Substitutions in an antibody Fv against a LIM zinc-binding domain

The target is a LIM zinc-binding domain-containing protein from Lophotrochozoa.

Target sequence: MPPKFGGGEKCGICSKSVYAAERIEAGGTPFHKLCFKCSECKMSLKLNTYAQADGILYCKKHYQEIVVAKNTQTPVL

Starting Fv, numbered sequentially along each chain: VH: QITLKESGPTLVKPTQTLTLTCTFSGFSLSDPMVFASWIRQPPGKALEWLALIGLRGSQTNNPSLKSRLTVTKDTSKNQVVLTMTNMDPVDTATYYCARIYGAEGFDYWGQGTLVTVSS VL: DIQMTQSPSSLSTSVGDRVTITCRASQGIDTSLAWYQQKPGKAPKLLIYEASYLASGVASRFSGSGSGTDFTFTISSLQPEDVATYFCQQEYTGVRTFGQGTKLEIK

This is the structural model for those sequences.
Amino acid sequence: MPPKFGGGEKCGICSKSVYAAERIEAGGTPFHKLCFKCSECKMSLKLNTYAQADGILYCKKHYQEIVVAKNTQTPVL
Amino acid sequence: QITLKESGPTLVKPTQTLTLTCTFSGFSLSDPMVFASWIRQPPGKALEWLALIGLRGSQTNNPSLKSRLTVTKDTSKNQVVLTMTNMDPVDTATYYCARIYGAEGFDYWGQGTLVTVSS
Amino acid sequence: DIQMTQSPSSLSTSVGDRVTITCRASQGIDTSLAWYQQKPGKAPKLLIYEASYLASGVASRFSGSGSGTDFTFTISSLQPEDVATYFCQQEYTGVRTFGQGTKLEIK
Repeated sequence: MPPKFGGGEKCGICSKSVYAAERIEAGGTPFHKLCFKCSECKMSLKLNTYAQADGILYCKKHYQEIVVAKNTQTPVL
Repeated sequence: QITLKESGPTLVKPTQTLTLTCTFSGFSLSDPMVFASWIRQPPGKALEWLALIGLRGSQTNNPSLKSRLTVTKDTSKNQVVLTMTNMDPVDTATYYCARIYGAEGFDYWGQGTLVTVSS
Repeated sequence: DIQMTQSPSSLSTSVGDRVTITCRASQGIDTSLAWYQQKPGKAPKLLIYEASYLASGVASRFSGSGSGTDFTFTISSLQPEDVATYFCQQEYTGVRTFGQGTKLEIK
């Protein structure tokens, strides 16, 4: 993919330019292949095993702990 | 200049709880590119990773140490604290704190502190 | 846990020689492997990350290669200051494991 005028796509993790040879896309956001890791434990992610919320990458474990638990809080009775 | 410094007791008795503090200078623990970790090394032996604390304060622990480890982060003090319960003589080691920045590995380490577990 | 096996456990070679150290993972780890240098009484120093990328400020005589389970660390021309123990480390999972180390000496 040729760079666009005013800079290319920015990595969703490090905010630096991403070019085709180093690019992986998930959920409409481009990333460097090297940055395609869980934001909480840095485990390596694959397109068939990653989780994502608001542009932030997670492994399944941390997605459950951070995103799912937060979004499914039970009201105090 | 980036520095990491471990502080805490150097002698602990069996069954006691170890508490070590790592103080970071030259960068902020609130930086989303920064992760903090604890690693230990028994004398003359291999490095053993203990725990890592992530962007939102989630800890990831070495499963061989089960629930003995707690890691907390205080971004206002730029500190990370390791708590390790039920110490045993086999836990005698040099304890390091280290950071990860971005896509790299552990790029900065503290000098380490030797913790001896003995009656 | 992913076990990391280094070989050799030690080696002695001459200044200027090419040095090769290998690391094998007990399962595939893609390229999620780093190499560290540790001198006596000092903390480890990161040399290589993601199998083949040179860390900032590290001399170009150091290199790494491999993917999957088999990895190689090379010093193209050994210098006196390279006497140290070298460790591989995987970060493929959230659980990190180190190899047992390779002690490098100059004869």

All the structures and binding effects here are computed, and would need experiments to confirm them.

We begin with heavy G102D/light Y53M, whose predicted grip on the target is looser than before. In the starting design, our current lead, heavy G102 makes a backbone hydrogen bond to target K42, and light Y53 rests against target L34. The candidate cannot be placed reliably on the target, so its new contacts are unknown. The added charge or the missing aromatic ring could be responsible.

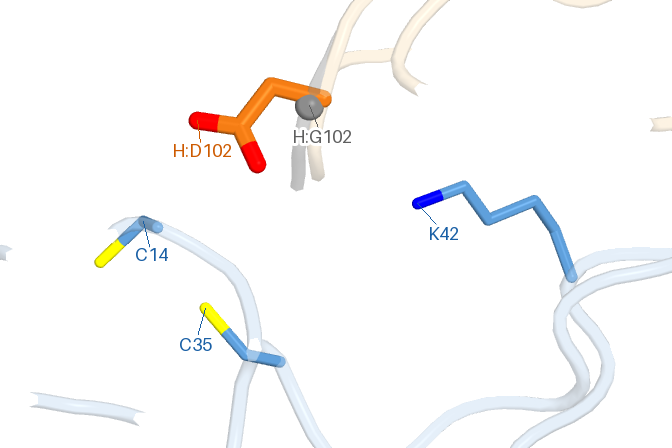
Heavy G102D is shown with target C14, C35 and K42, the old side chain in gray, the new one in orange and the target residues in blue. The close-ups each come from a single predicted structure, whose polar contacts are dashed; a bond that most other predictions lack is treated as absent in the text.

If we make heavy S58A/light D30N, binding is predicted to be compromised. Heavy S58 hydrogen bonds to target E40, and light D30 forms a salt bridge with target K46. Alanine has no hydroxyl and asparagine no charge, so both interactions may suffer, though we have no dependable structure to check.

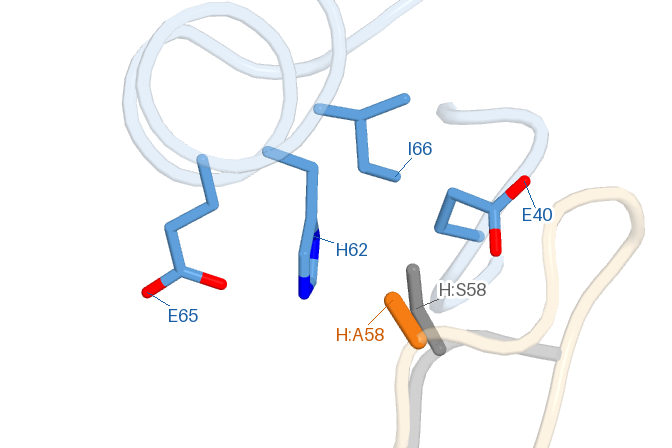
Heavy S58A appears with target E40, H62, E65 and I66.

For heavy I100Y/light S32L, the computed outcome is a large loss of binding. In the current lead, heavy I100 just grazes target K42, while light S32 hydrogen bonds to target S44. The new arrangement is uncertain, but leucine cannot replace a hydroxyl, and tyrosine may crowd the lysine.

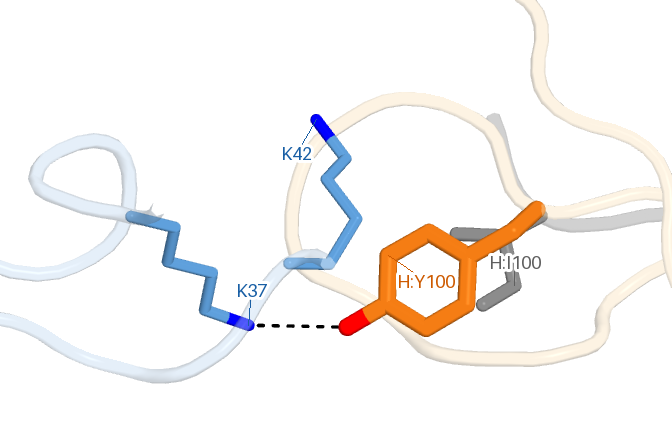
Heavy I100Y is drawn with target K37 and K42.

Carrying heavy S58R/light S32M, the Fv is expected to be a weaker binder than the current lead. These serines hydrogen bond to target E40 and S44, respectively. Arginine might seem a natural partner for a glutamate, but both sites may prefer something short and polar. No trustworthy complex emerges to test that idea.

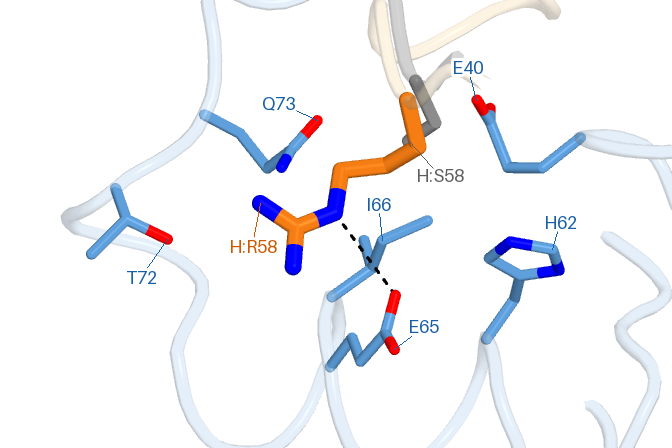
Heavy S58R is shown with target residues including E40, H62, E65 and I66.

The prediction for heavy G102D/light E50W is severely impaired binding. Light E50 lies against target L34 and forms a salt bridge with target K37, which tryptophan cannot do. Aspartate again replaces the heavy-chain glycine that bonds to target K42. With the candidate's position unresolved, the missing salt bridge is only a plausible contributor.

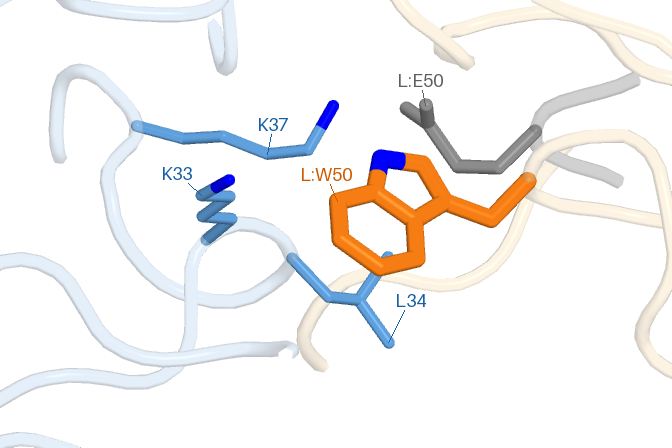
Light E50W appears with target K33, L34 and K37.

With heavy R56Y/light Y92W, the modelled grip is looser than before. Heavy R56 touches target E40 and I66, bonds to E40 through the backbone, and sits near the like charge of target K70. Light Y92 lies against target S44, their backbones hydrogen bonded. Removing the repulsion sounds helpful, and with no reliable new structure, the contacts do not explain the loss.

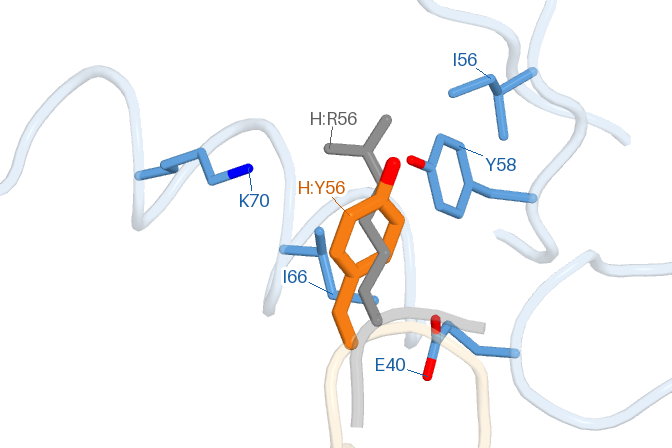
Heavy R56Y is drawn with target E40, I56, Y58, I66 and K70.

If we make heavy R56Y/A103W, predicted binding is badly compromised. The tyrosine is the same, but now heavy A103, a small CDR-H3 residue touching target L34, becomes very large. The steeper drop suggests that tryptophan fits poorly there, although the bound geometry is uncertain.

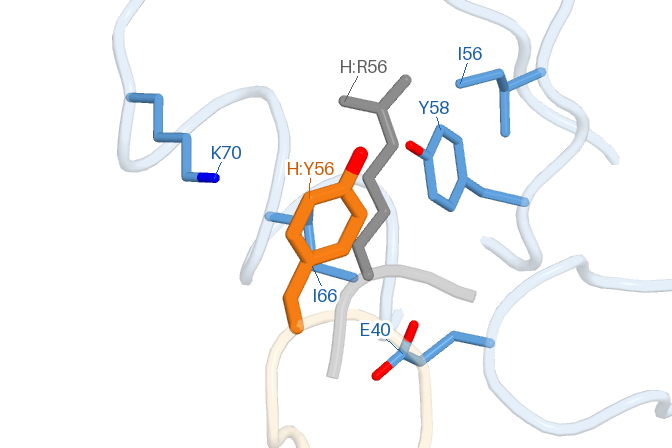
Heavy R56Y is shown for this candidate with target E40, I56, Y58, I66 and K70.

For heavy Q59E/light S32Y, the computed outcome is a loss. Heavy Q59 only brushes target K61 and H62, so a negative charge there may have little to gain. Tyrosine at light 32 may disrupt the serine's hydrogen bond to target S44. Neither new side chain can be placed with confidence.

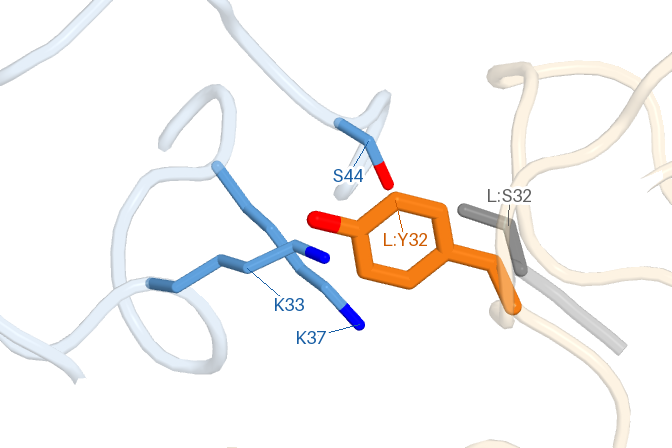
Light S32Y appears with target K33, K37 and S44.

Carrying heavy T60Y/light R96M, the Fv is predicted to be a far weaker binder. Light R96 hydrogen bonds to the backbone of target C41, and a methionine side chain has no equivalent donor. Heavy T60 sits at the margin of target C41 and H62, where a ring might intrude. Both explanations are inferences, since the candidate has no settled orientation.

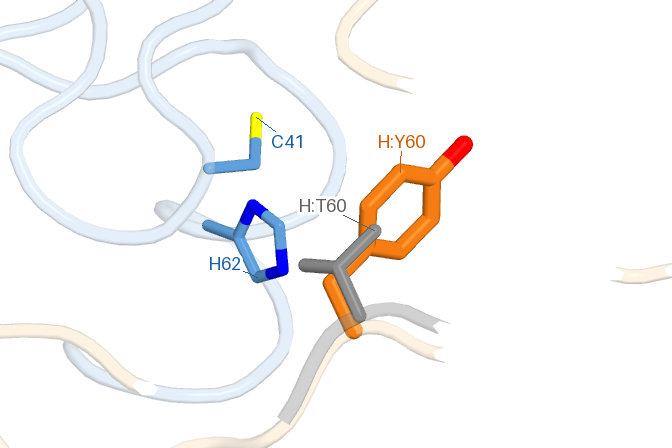
Heavy T60Y is drawn with target C41 and H62.

The prediction for heavy I53V/light S32K is impaired binding. Heavy I53 has only glancing contact with target E40. At light 32, lysine replaces the serine bonded to target S44 and might be repelled by target K37, though its placement is uncertain. Leucine, methionine and tyrosine here also accompany losses, so size may matter more than charge.

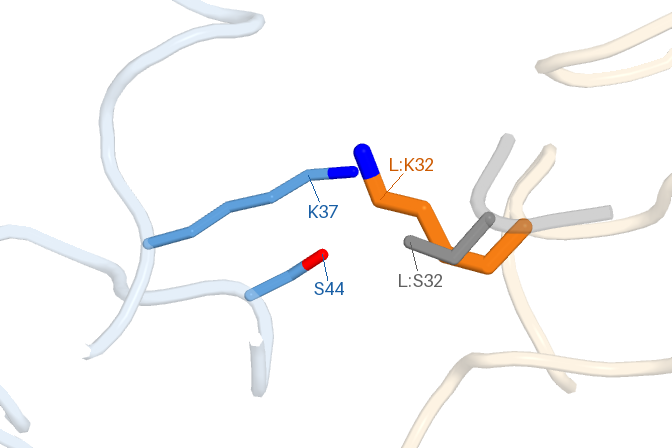
Light S32K is shown with target K37 and S44.

With heavy L52I/light E91R, the modelled grip is much looser. Heavy L52 rests on target C41, and light E91 forms a salt bridge with target K37. We get no dependable complex, but reversing that charge probably turns attraction into repulsion, and isoleucine's branching may fit less well. The starting design is still the current lead.

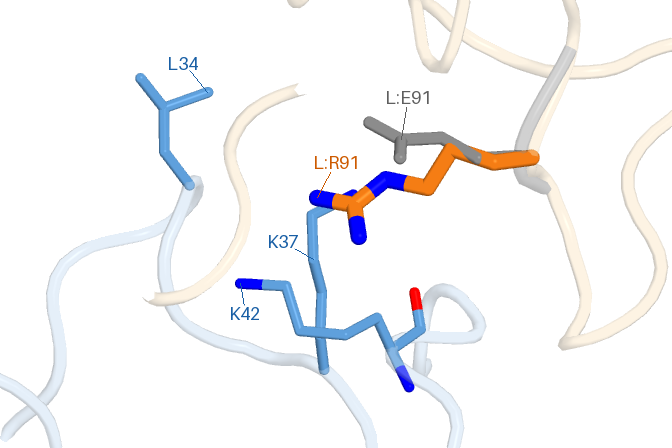
Light E91R, laid onto the earlier design's pose, appears with target L34, K37 and K42.

If we make heavy F35W/A103P, binding is predicted to improve. Tryptophan keeps phenylalanine's contacts with target S39, E40 and K42, and adds a hydrogen bond to the S39 backbone, which its ring NH makes possible. Proline keeps alanine's contact with target L34 and gains a backbone hydrogen bond to target K42. Meanwhile, light E91 trades its salt bridge with target K37 for one with K42. Either substitution could drive the gain, and we carry both forward as the current lead.

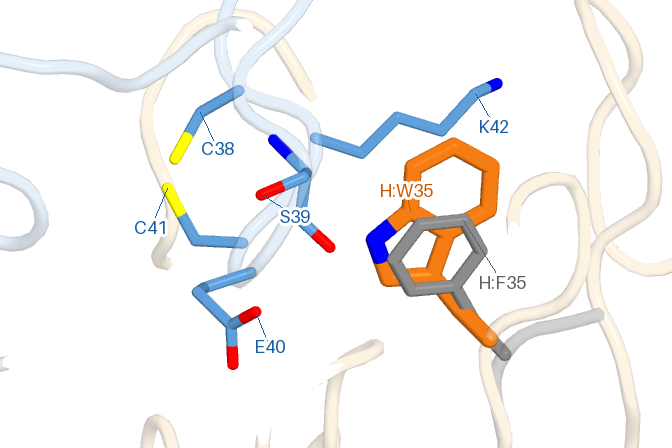
Heavy F35W is drawn with target C38, S39, E40, C41 and K42.

For heavy R56L/light E91D, the computed outcome is a loss. Leucine retains the contacts with target E40 and I66 and removes the like charge near target K70. Aspartate, however, loses the salt bridge to target K42, probably because it is shorter than glutamate. Backbone hydrogen bonds also disappear from heavy L55, G57 and P103 to target S39, E40 and K42, respectively. These losses seem to outweigh any relief of repulsion, and we keep neither substitution.

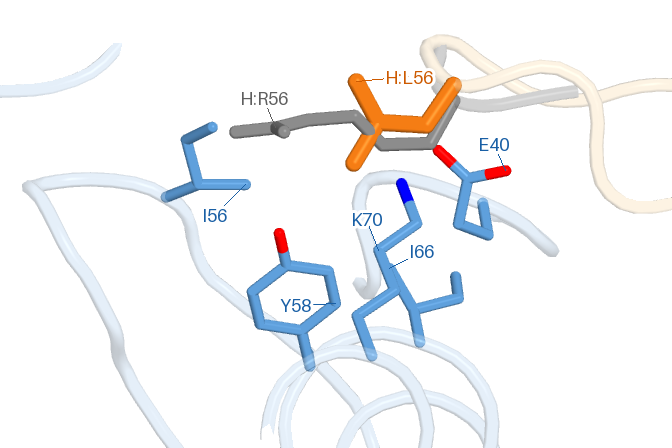
Heavy R56L is shown with target E40, I56, Y58, I66 and K70.

Carrying heavy L52Y/light E91M, the Fv is expected to bind far more weakly than the current lead. Methionine cannot keep the salt bridge to target K42, and tyrosine may be too bulky where heavy L52 meets target C41. The new contacts cannot be established, and the current lead stands.

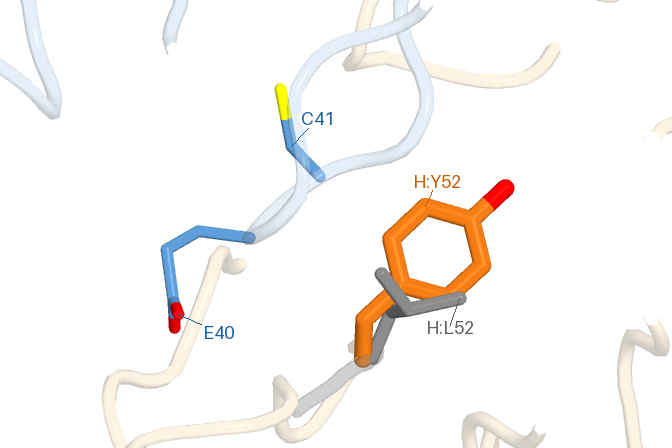
Heavy L52Y appears with target E40 and C41.

The prediction for heavy P32L/M33G is improved binding. In CDR-H1, heavy M33 leans on target C14, whereas the glycine makes a backbone-to-backbone hydrogen bond with target I13. Heavy P32 has no steady contact, and the leucine only skims target G12 and I13. Perhaps losing a proline and gaining a glycine lets the loop settle differently. Elsewhere, heavy W35 gains a hydrogen bond to the target C38 backbone and heavy L55 settles against target S39 and I56, while heavy G102 and P103 lose their backbone bonds to target K42. Both substitutions join the current lead.

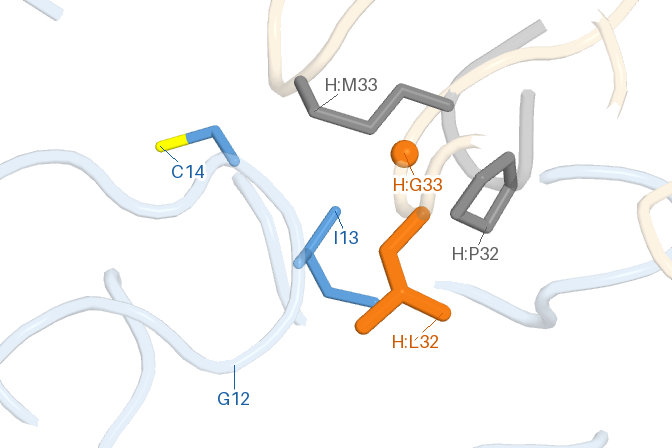
Heavy P32L/M33G is drawn with target G12, I13 and C14.

With heavy G102I/light T93D, the modelled grip is tighter than before. The glycine by now scarcely reaches the target, while isoleucine nestles against target I13, C14, C35 and K37. This largely nonpolar patch may explain why the earlier candidates with aspartate here fare differently. Light 93 only brushes target M43 before and after, so isoleucine is the likelier contributor, though it is not tested alone. Heavy W35 swaps its bond to the target C38 backbone for one to that of E40, and hydrogen bonds from heavy G54 to target E40 and heavy Y101 to target C14 are lost. We keep both substitutions.

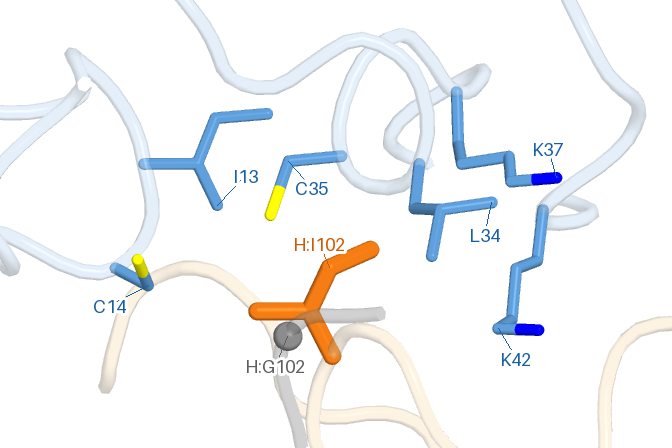
Heavy G102I is shown with target I13, C14, L34, C35, K37 and K42.

The best design overall carries heavy P32L/M33G/F35W/G102I/A103P and light T93D. It is predicted to bind far better than the start, with a confidently modelled interface.

Final sequence: VH: QITLKESGPTLVKPTQTLTLTCTFSGFSLSDLGVWASWIRQPPGKALEWLALIGLRGSQTNNPSLKSRLTVTKDTSKNQVVLTMTNMDPVDTATYYCARIYIPEGFDYWGQGTLVTVSS VL: DIQMTQSPSSLSTSVGDRVTITCRASQGIDTSLAWYQQKPGKAPKLLIYEASYLASGVASRFSGSGSGTDFTFTISSLQPEDVATYFCQQEYDGVRTFGQGTKLEIK

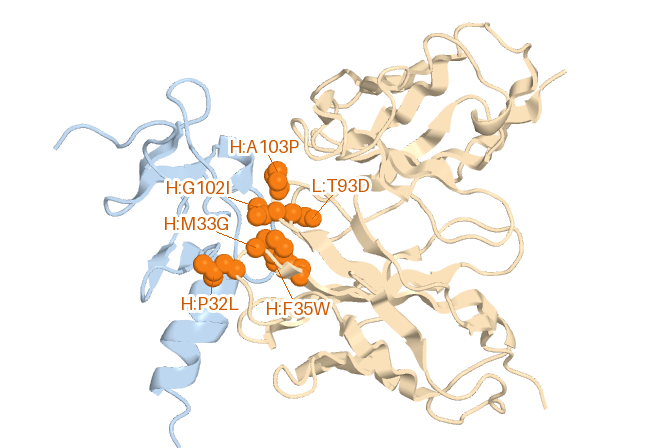
The whole final complex is shown with the target in pale blue, the binder in pale orange and the side chains that differ from the start as orange spheres.

So what does this target want? The predictions favor a binder that holds the target loop from S39 to K42. That means tryptophan at heavy 35 for both packing and hydrogen bonding, leucines at heavy 52 and 55, and backbone bonds from heavy 55 through 58 around target E40, supported by the serine at heavy 58. Heavy R56 also reaches target Y58 and I66, and light R96 donates a hydrogen bond to the target C41 backbone.

Around that loop, the predictions favor glycine at heavy 33, a branched nonpolar side chain at heavy 102, and a compact proline at heavy 103 joining light Y53 against target L34. Glutamates at light 50 and 91 meet target K37 and K42. Because the substitutions come in pairs, individual preferences remain inferences, but the predictions argue against removing those acids, shortening light 91, putting aspartate at heavy 102, or adding bulky side chains at light 32, heavy 52 or heavy 103.